Side-chain swaps in a nanobody against an endoribonuclease L-PSP family protein

The target was an endoribonuclease L-PSP family protein.

Target sequence: MSVQRIQTNDRLSGATIFSDLVFLSGQVPSDRSQDVAGQTAQVLEKIDALLTEAGSDRSRMLSAQIWLKDIEKDFAAMNAVWSEWLPAGCAPARATVEARLASADVLVEIMVIAVRKAA

Starting nanobody sequence: QVQLVESGGGVVQPGRSLRLSCAASGFNSLILGEGWYRQAPGKQRELVASIKILSGELNYADSVKGRFTISRDNSKNTMYLQMNSLKPEDTAVYYCARKAISTIGDSKVYIYWGQGTQVTVSS

Folding the sequences together gives this model.
């Protein structure tokens, strides 16, 4: 079995696929002038696109890691967007923690692992 | 200015149909959900139907399942409630509501309400 890669550059892949498992890189917002609710929505849209390209979807996530720049301030708003985005009964295993992110204007980063749809 | 405007209410006989519309304007926030609520005289306001915008999930009160259908037209920023096989117990003021969260500023969840439209089902 070989590793498939999606949206690869010289530093990372947007996603890697081995067997039926899909690993997404951490996704960050493009428009960082928005608050955490807007940034979360952008991140989730990017995740949707990568999952679709990898033959998966948001109902098939196994694991999610969420990093917030300021968890005390932003957890509730991030969670409101996340919970509205999830299909019923399809929440992945999840960890949410505070971290200093790679750019000061990034408020949220999300990384997911999913399973591909059956061929 | 944020505004929700209901229309389409009226007086109809049992067994007939009505279609309610809710036109939204002035929102510059992320829309999380939309729905229809109703309040009959002397009763508490109750959920009739709702939609989670980001997932597309629909919910209906048991009393209206199979008779009412909620839908949206994103190009018109308008939500609809198709009410078929109307019964006298459906008589109420119907309100549309929108759940939104600011994408700039305080990131708080707000619920916005329309002014309501009367639906009366009587012989």
């Amino acid at each position: 079995m070989s590793v498939q890669r999606i949206q690869t550059n010289d530093r990372l892949s947007g996603a890697t696929i081995f067997s039926d498992l899909v690993f997404l890189s951490g996704q960050v917002p493009s428009d960082r002038s928005q608050d955490v609710a807007g940034q979360t929505a952008q991140v989730l849209e990017k995740i949707d696109a990568l999952l679709t390209e990898a033959g998966s979807d948001r109902s098939r996530m196994l694991s999610a890691q969420i990093w917030l720049k300021d968890i005390e301030k932003d957890f509730a708003a991030m969670n409101a967007v996340w919970s509205e985005w999830l299909p019923a009964g399809c929440a992945p295993a999840r960890a949410t923690v505070e971290a200093r992110l790679a750019s000061a204007d990034v408020l949220v980063e999300i990384m997911v692992i999913a399973v591909r749809k059956a061929a | 200015q944020v505004q929700l405007v209901e229309s389409g209410g009226g007086v109809v006989q049992p067994g007939r149909s009505l279609r309610l519309s809710c036109a939204a304007s002035g929102f510059n926030s992320l829309i999380l959900g939309e729905g229809w609520y109703r309040q009959a005289p002397g009763k508490q306001r109750e959920l009739v139907a709702s939609i989670k915008i980001l997932s597309g999930e629909l919910n209906y009160a048991d009393s209206v399942k199979g008779r009412f259908t909620i839908s949206r037209d994103n190009s018109k920023n308008t939500m609809y409630l198709q009410m078929n096989s109307l019964k006298p117990e459906d008589t109420a003021v119907y309100y549309c509501a929108r759940k939104a969260i600011s994408t700039i500023g305080d990131s708080k969840v707000y619920i916005y309400w329309g002014q309501g439209t009367q639906v009366t089902v009587s012989s």

Nobody measured binding here; all structures and outcomes were computed predictions.

1. The G33R swap in CDR1 was predicted to enhance affinity over the starting design. The nanobody's Gly33 had made no lasting contact, whereas Arg33 lay against target Glu84 and formed a salt bridge with it. Nanobody Lys99 already paired with that helical glutamate, so a second positive partner probably helped secure it. Nanobody Ser107 also gained a backbone hydrogen bond to target Asp35. This variant became the current lead.

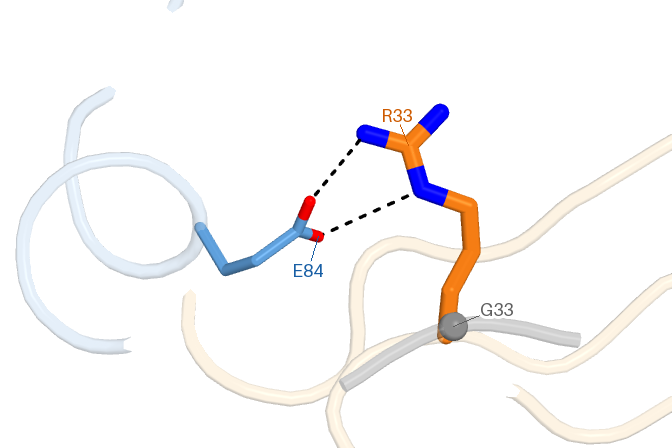
G33R beside target Glu84, with the old side chain in gray, the new one in orange and the target in blue. The close-ups each come from a single predicted structure, whose polar contacts are dashed; the text counts only contacts that most of the models share.

2. Predicted binding improved after the CDR3 swaps T103I and I104Y. Ile103 kept the threonine's backbone-to-backbone hydrogen bond with target Asp35 and its contact with Gly38, and also reached Ala37, a small nonpolar residue suited to an aliphatic neighbor. Tyr104 gave up the isoleucine's backbone hydrogen bond to target Asp35 and rested against Gln34 in the same loop. Extra packing was a plausible reason for the gain, though this trial could not divide the credit. Both swaps were carried forward.

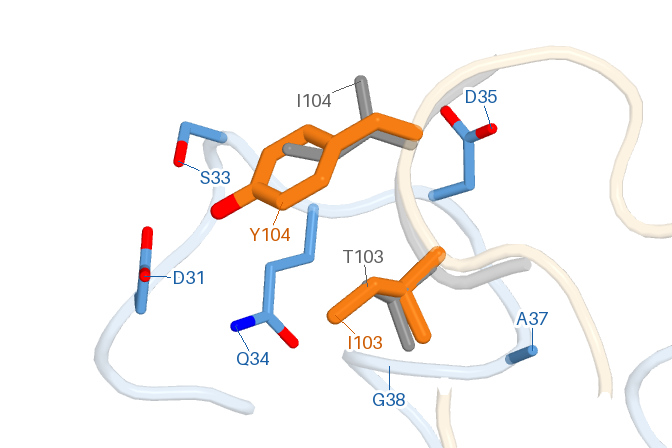
T103I and I104Y with target Gln34, Asp35, Ala37 and Gly38.

3. Combining R33N with S55G in CDR2 sharply reduced modelled target engagement relative to the current lead. The variant could not be placed reliably, so its contacts were unknown. Neutral asparagine could not replace the salt bridge to target Glu84, and glycine may have loosened CDR2 where Ser55 had grazed target Arg58 and Glu84 through Leu86. Neither swap was kept.

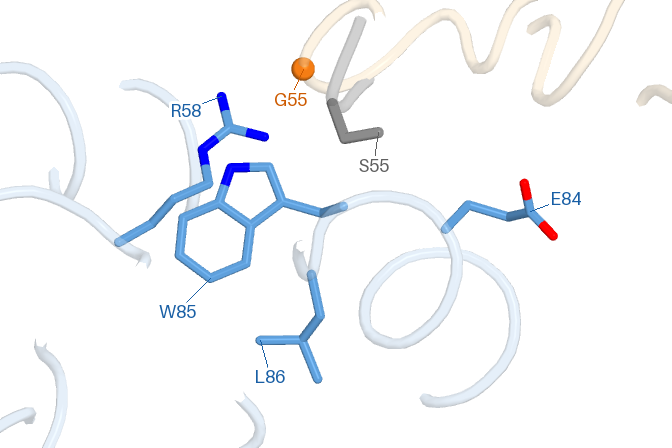
S55G laid onto the earlier design's pose, with target Arg58, Glu84, Trp85 and Leu86.

4. The K52R variant's affinity was estimated to be far below that of the current lead. In CDR2, Lys52 had leaned on target Glu84 and hydrogen-bonded to the Leu86 backbone. Arginine instead bonded to the target's Ser83 backbone and made a salt bridge with Glu84. Although nanobody Leu32 picked up target Ala80, nanobody Arg33 lost its packing against Glu84, and Ile103 in CDR3 lost both its backbone bond to target Asp35 and its Gly38 contact. These losses seemed to outweigh the new charge pair, and lysine stayed.

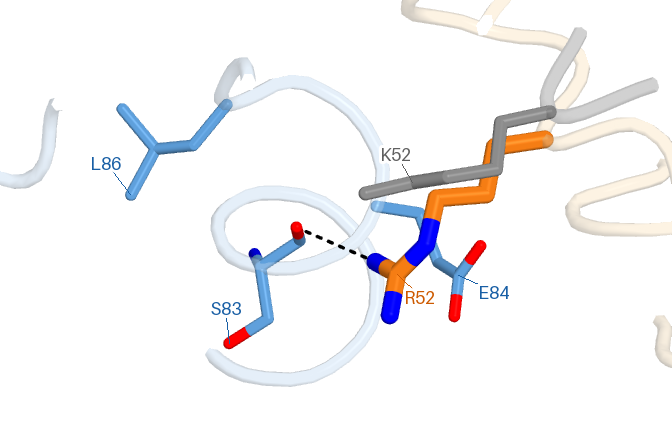
K52R with target Ser83, Glu84 and Leu86.

5. The CDR2 pair S55Q and E57W was predicted to be strongly affinity-lowering. Gln55 pressed against target Trp85 and Pro87, where serine had made only light contacts. Trp57 found no stable partner, whereas Glu57 had at least brushed target Ala88. The added bulk may have suited this edge poorly, but the contacts did not identify a culprit. The pair was dropped.

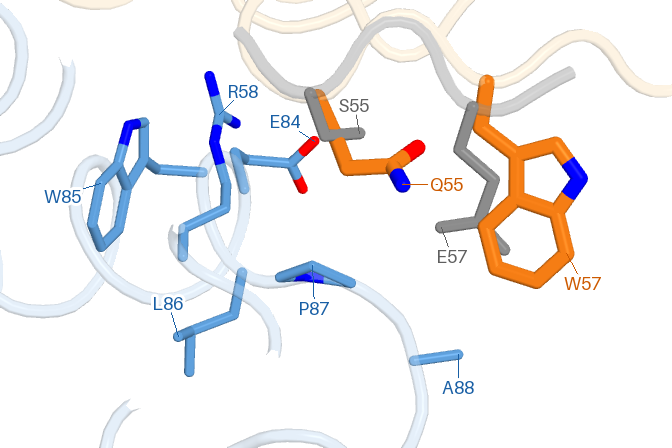
S55Q and E57W with target Arg58 and Glu84 through Ala88.

6. After Y104A, predicted binding fell steeply. The swap removed the CDR3 ring that had rested against target Gln34, and no dependable pose emerged. This suggested that the tyrosine's broad face mattered more than its modest contact implied, so the current lead kept it.

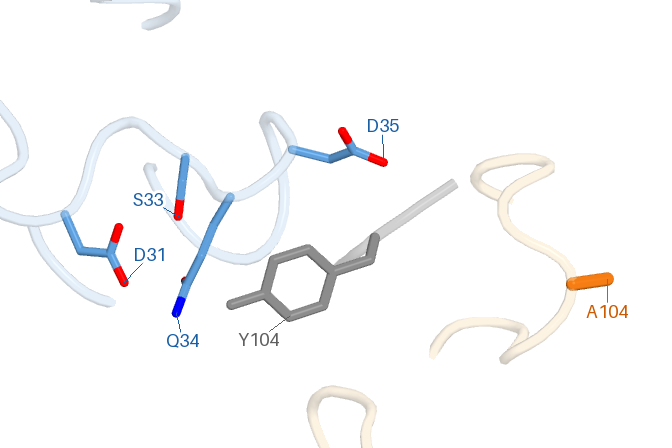
Y104A laid onto the earlier design's pose, with target Asp31, Ser33, Gln34 and Asp35.

7. The computed effect of S55T was a large drop in target engagement. Threonine added only a methyl group, turning serine's glancing contacts into packing against target Trp85. That alone did not explain the loss; perhaps this part of CDR2 could not comfortably hold a branched side chain. Serine was retained.

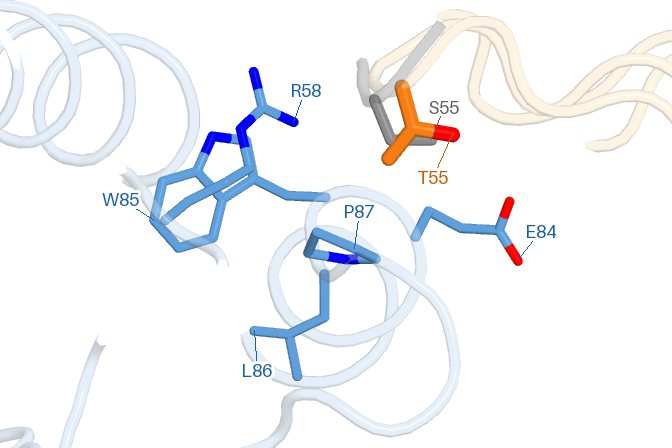
S55T with target Arg58 and Glu84 through Pro87.

8. With R33G and Y104I, two returns to starting residues, estimated affinity was much lower than the current lead's. Gly33 lost the salt bridge and packing with target Glu84, while Ile104 only skimmed target Asp35 instead of lying against Gln34. Either loss could have contributed, and neither reversion was adopted.

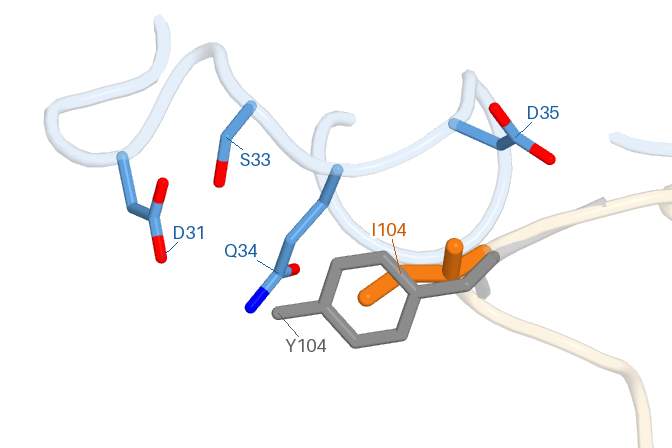
Y104I with target Asp31, Ser33, Gln34 and Asp35.

9. R33G alone was predicted to lower affinity greatly. Without the side chain that had paired with target Glu84, the nanobody had no trustworthy placement. As a single swap, this supported the inference from trial 1 that Arg33 was an anchor. The current lead stood.

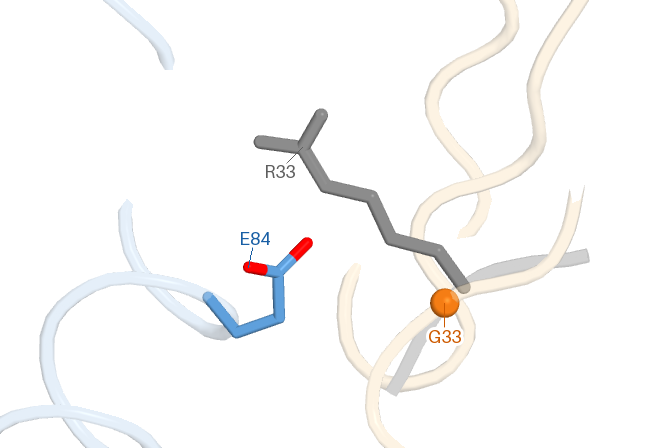
R33G with target Glu84.

10. Binding after Y104N was predicted to be reduced, though less severely than with alanine. Asn104 held no consistent contact, so the packing against target Gln34 was lost. Both smaller replacements pointed to a need for the ring's reach, but the contacts did not show why asparagine cost less. Tyrosine stayed.

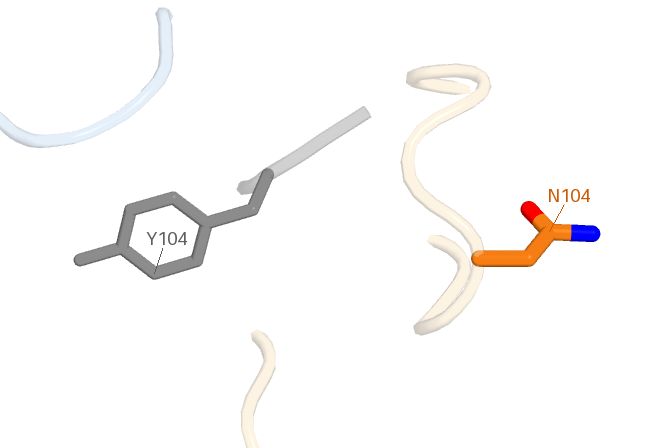
Y104N with the old binder laid onto the new pose and no target residue near enough to draw.

11. Together, R33G and I103T left modelled engagement far below the current lead's, and the variant was discarded. No reliable pose was available to compare with the earlier contacts at target Glu84, Asp35, Ala37 and Gly38. Since R33G had been very damaging by itself, this said little about nanobody position 103.

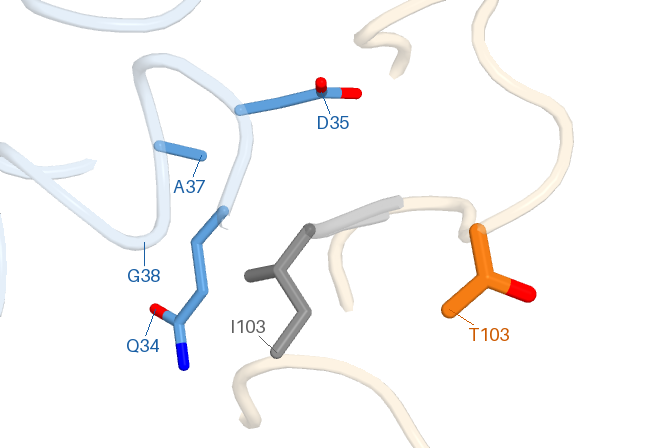
I103T laid onto the earlier design's pose, with target Gln34, Asp35, Ala37 and Gly38.

12. The S55W variant's affinity was estimated to be much lower than that of the current lead. Unlike the lightly touching serine, tryptophan packed against target Val81, Glu84 and Trp85, and the nanobody shifted. Its Leu30 moved from target Ala41 and Val81 to Ala37, and its Leu54 lost a backbone hydrogen bond to target Arg58. New contacts from nanobody Lys52 to the target's Glu84 backbone and from nanobody Ile101 to target Ala80 apparently did not compensate. The swap was rejected, with limited room at position 55 again a likely explanation.

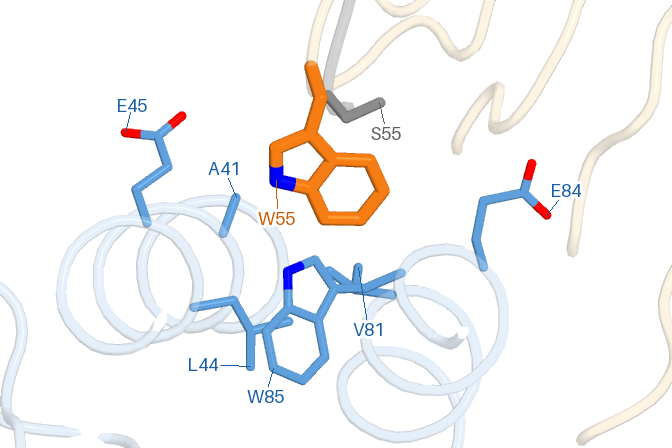
S55W with the old binder laid onto the new pose, showing target Ala41, Val81, Glu84 and Trp85.

13. The pairing of E57D in CDR2 and D106P in CDR3 was predicted to be affinity-enhancing. Where Glu57 had only brushed target Ala88, the shorter Asp57 hydrogen-bonded to its backbone and sat against Pro87. Pro106 grazed target Asp35 just as aspartate had, but may have stiffened CDR3 or relieved charge repulsion. Nanobody Ser55 gained a backbone-to-backbone bond with target Glu84 and packing against Trp85, and nanobody Ile101 reached target Val81. In CDR1, Leu30 lost target Ala41, and Arg33 kept only its salt bridge with Glu84. Neither swap was tested alone, and both entered the current lead.

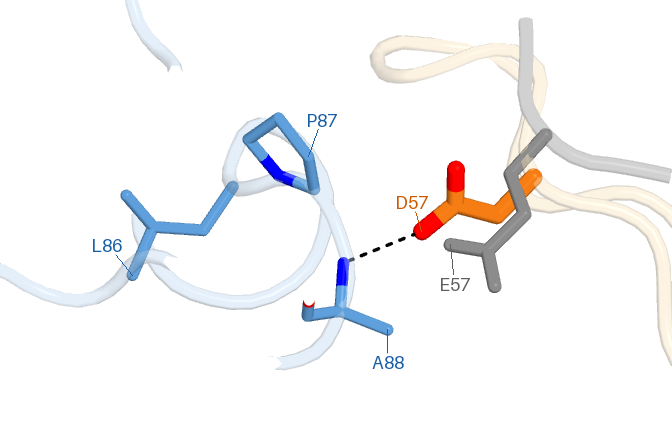
E57D with target Leu86, Pro87 and Ala88.

14. Predicted binding was about unchanged after K52R with Y110E. Arg52 added a salt bridge to target Glu84 and kept lysine's bond to the Ser83 backbone, but lost the one to Leu86. CDR3 position 110 made no steady contact as either residue. Nanobody Ser55 and Ile101 lost their packing against target Trp85 and Val81, respectively, possibly offsetting the new bridge. The current lead was kept.

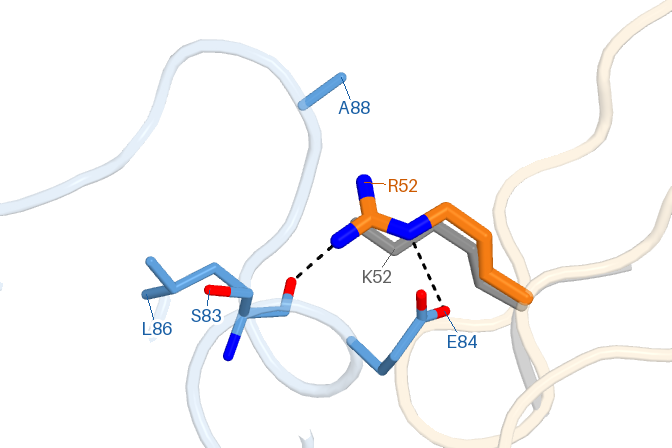
K52R with target Ser83, Glu84, Leu86 and Ala88.

15. K52R by itself gave modelled engagement comparable to the current lead's and was not adopted. Arginine preserved lysine's bonds to the target's Ser83 and Leu86 backbone and added the Glu84 salt bridge, while nanobody Ser55 lost its packing against target Trp85. The same swap had been very costly in trial 4, so the background with Asp57 and Pro106 appeared more tolerant.

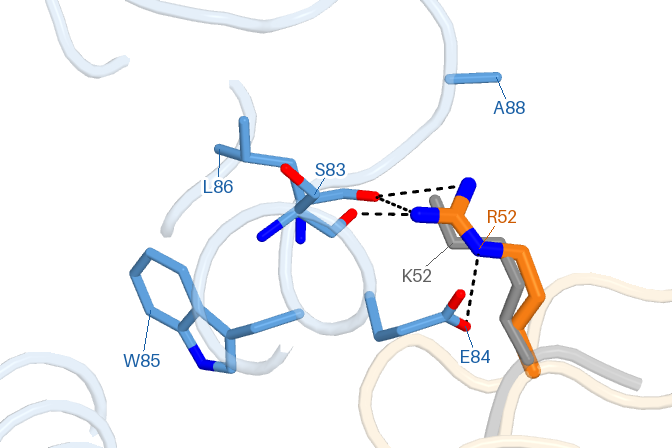
K52R with target Ser83 through Leu86 and Ala88.

16. The V109E variant's affinity was estimated to be close to that of the current lead. In CDR3, Glu109 settled against target Ala80, which valine had hardly reached. However, nanobody Lys99 lost its salt bridge with target Glu84, and nanobody Ile101 lost target Val81. These changes may have roughly cancelled, and the swap was left out.

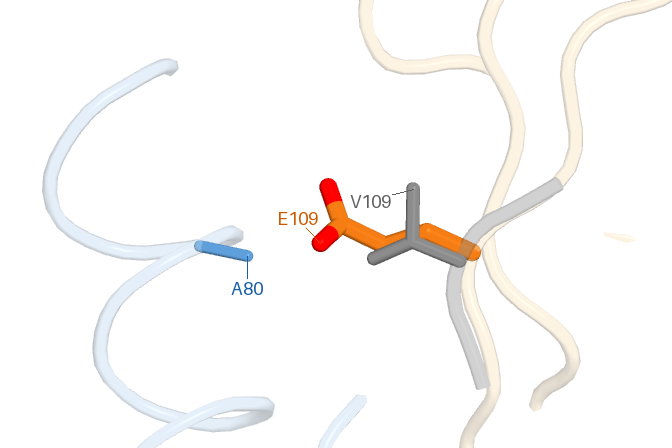
V109E with target Ala80.

The best design overall came from trial 13 and carried G33R, E57D, T103I, I104Y and D106P. It was predicted to bind far better than the start, with moderate confidence in the modelled interface.

Final sequence: QVQLVESGGGVVQPGRSLRLSCAASGFNSLILREGWYRQAPGKQRELVASIKILSGDLNYADSVKGRFTISRDNSKNTMYLQMNSLKPEDTAVYYCARKAISIYGPSKVYIYWGQGTQVTVSS

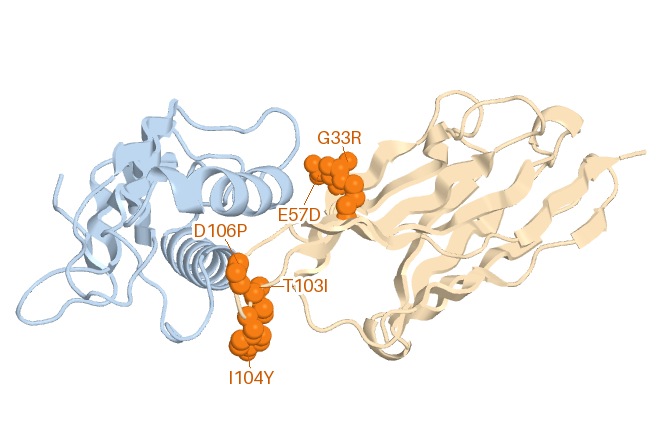
The whole final complex, with the target in pale blue, the nanobody in pale orange and side chains that differ from the start as orange spheres.

The predictions favored positive charge around target Glu84, with salt bridges from nanobody Arg33 and Lys99, while nanobody Lys52 bonded to the nearby target backbone. Arginine at 52 was at best neutral. Aliphatic side chains at nanobody positions 30, 32, 54, 101 and 103 covered the target's helical surface around Ala37, Gly38, Ala77, Val81 and Trp85, although none was tested by a single swap.

At the target's loops, the predictions favored nanobody Tyr104 against Gln34, hydrogen bonds from CDR3 to Asp35, and a short Asp57 beside target Pro87 and Ala88 in combination with nanobody Pro106. They argued against removing the nanobody's Arg33, shrinking its Tyr104 or enlarging its Ser55, where even one extra methyl group was costly.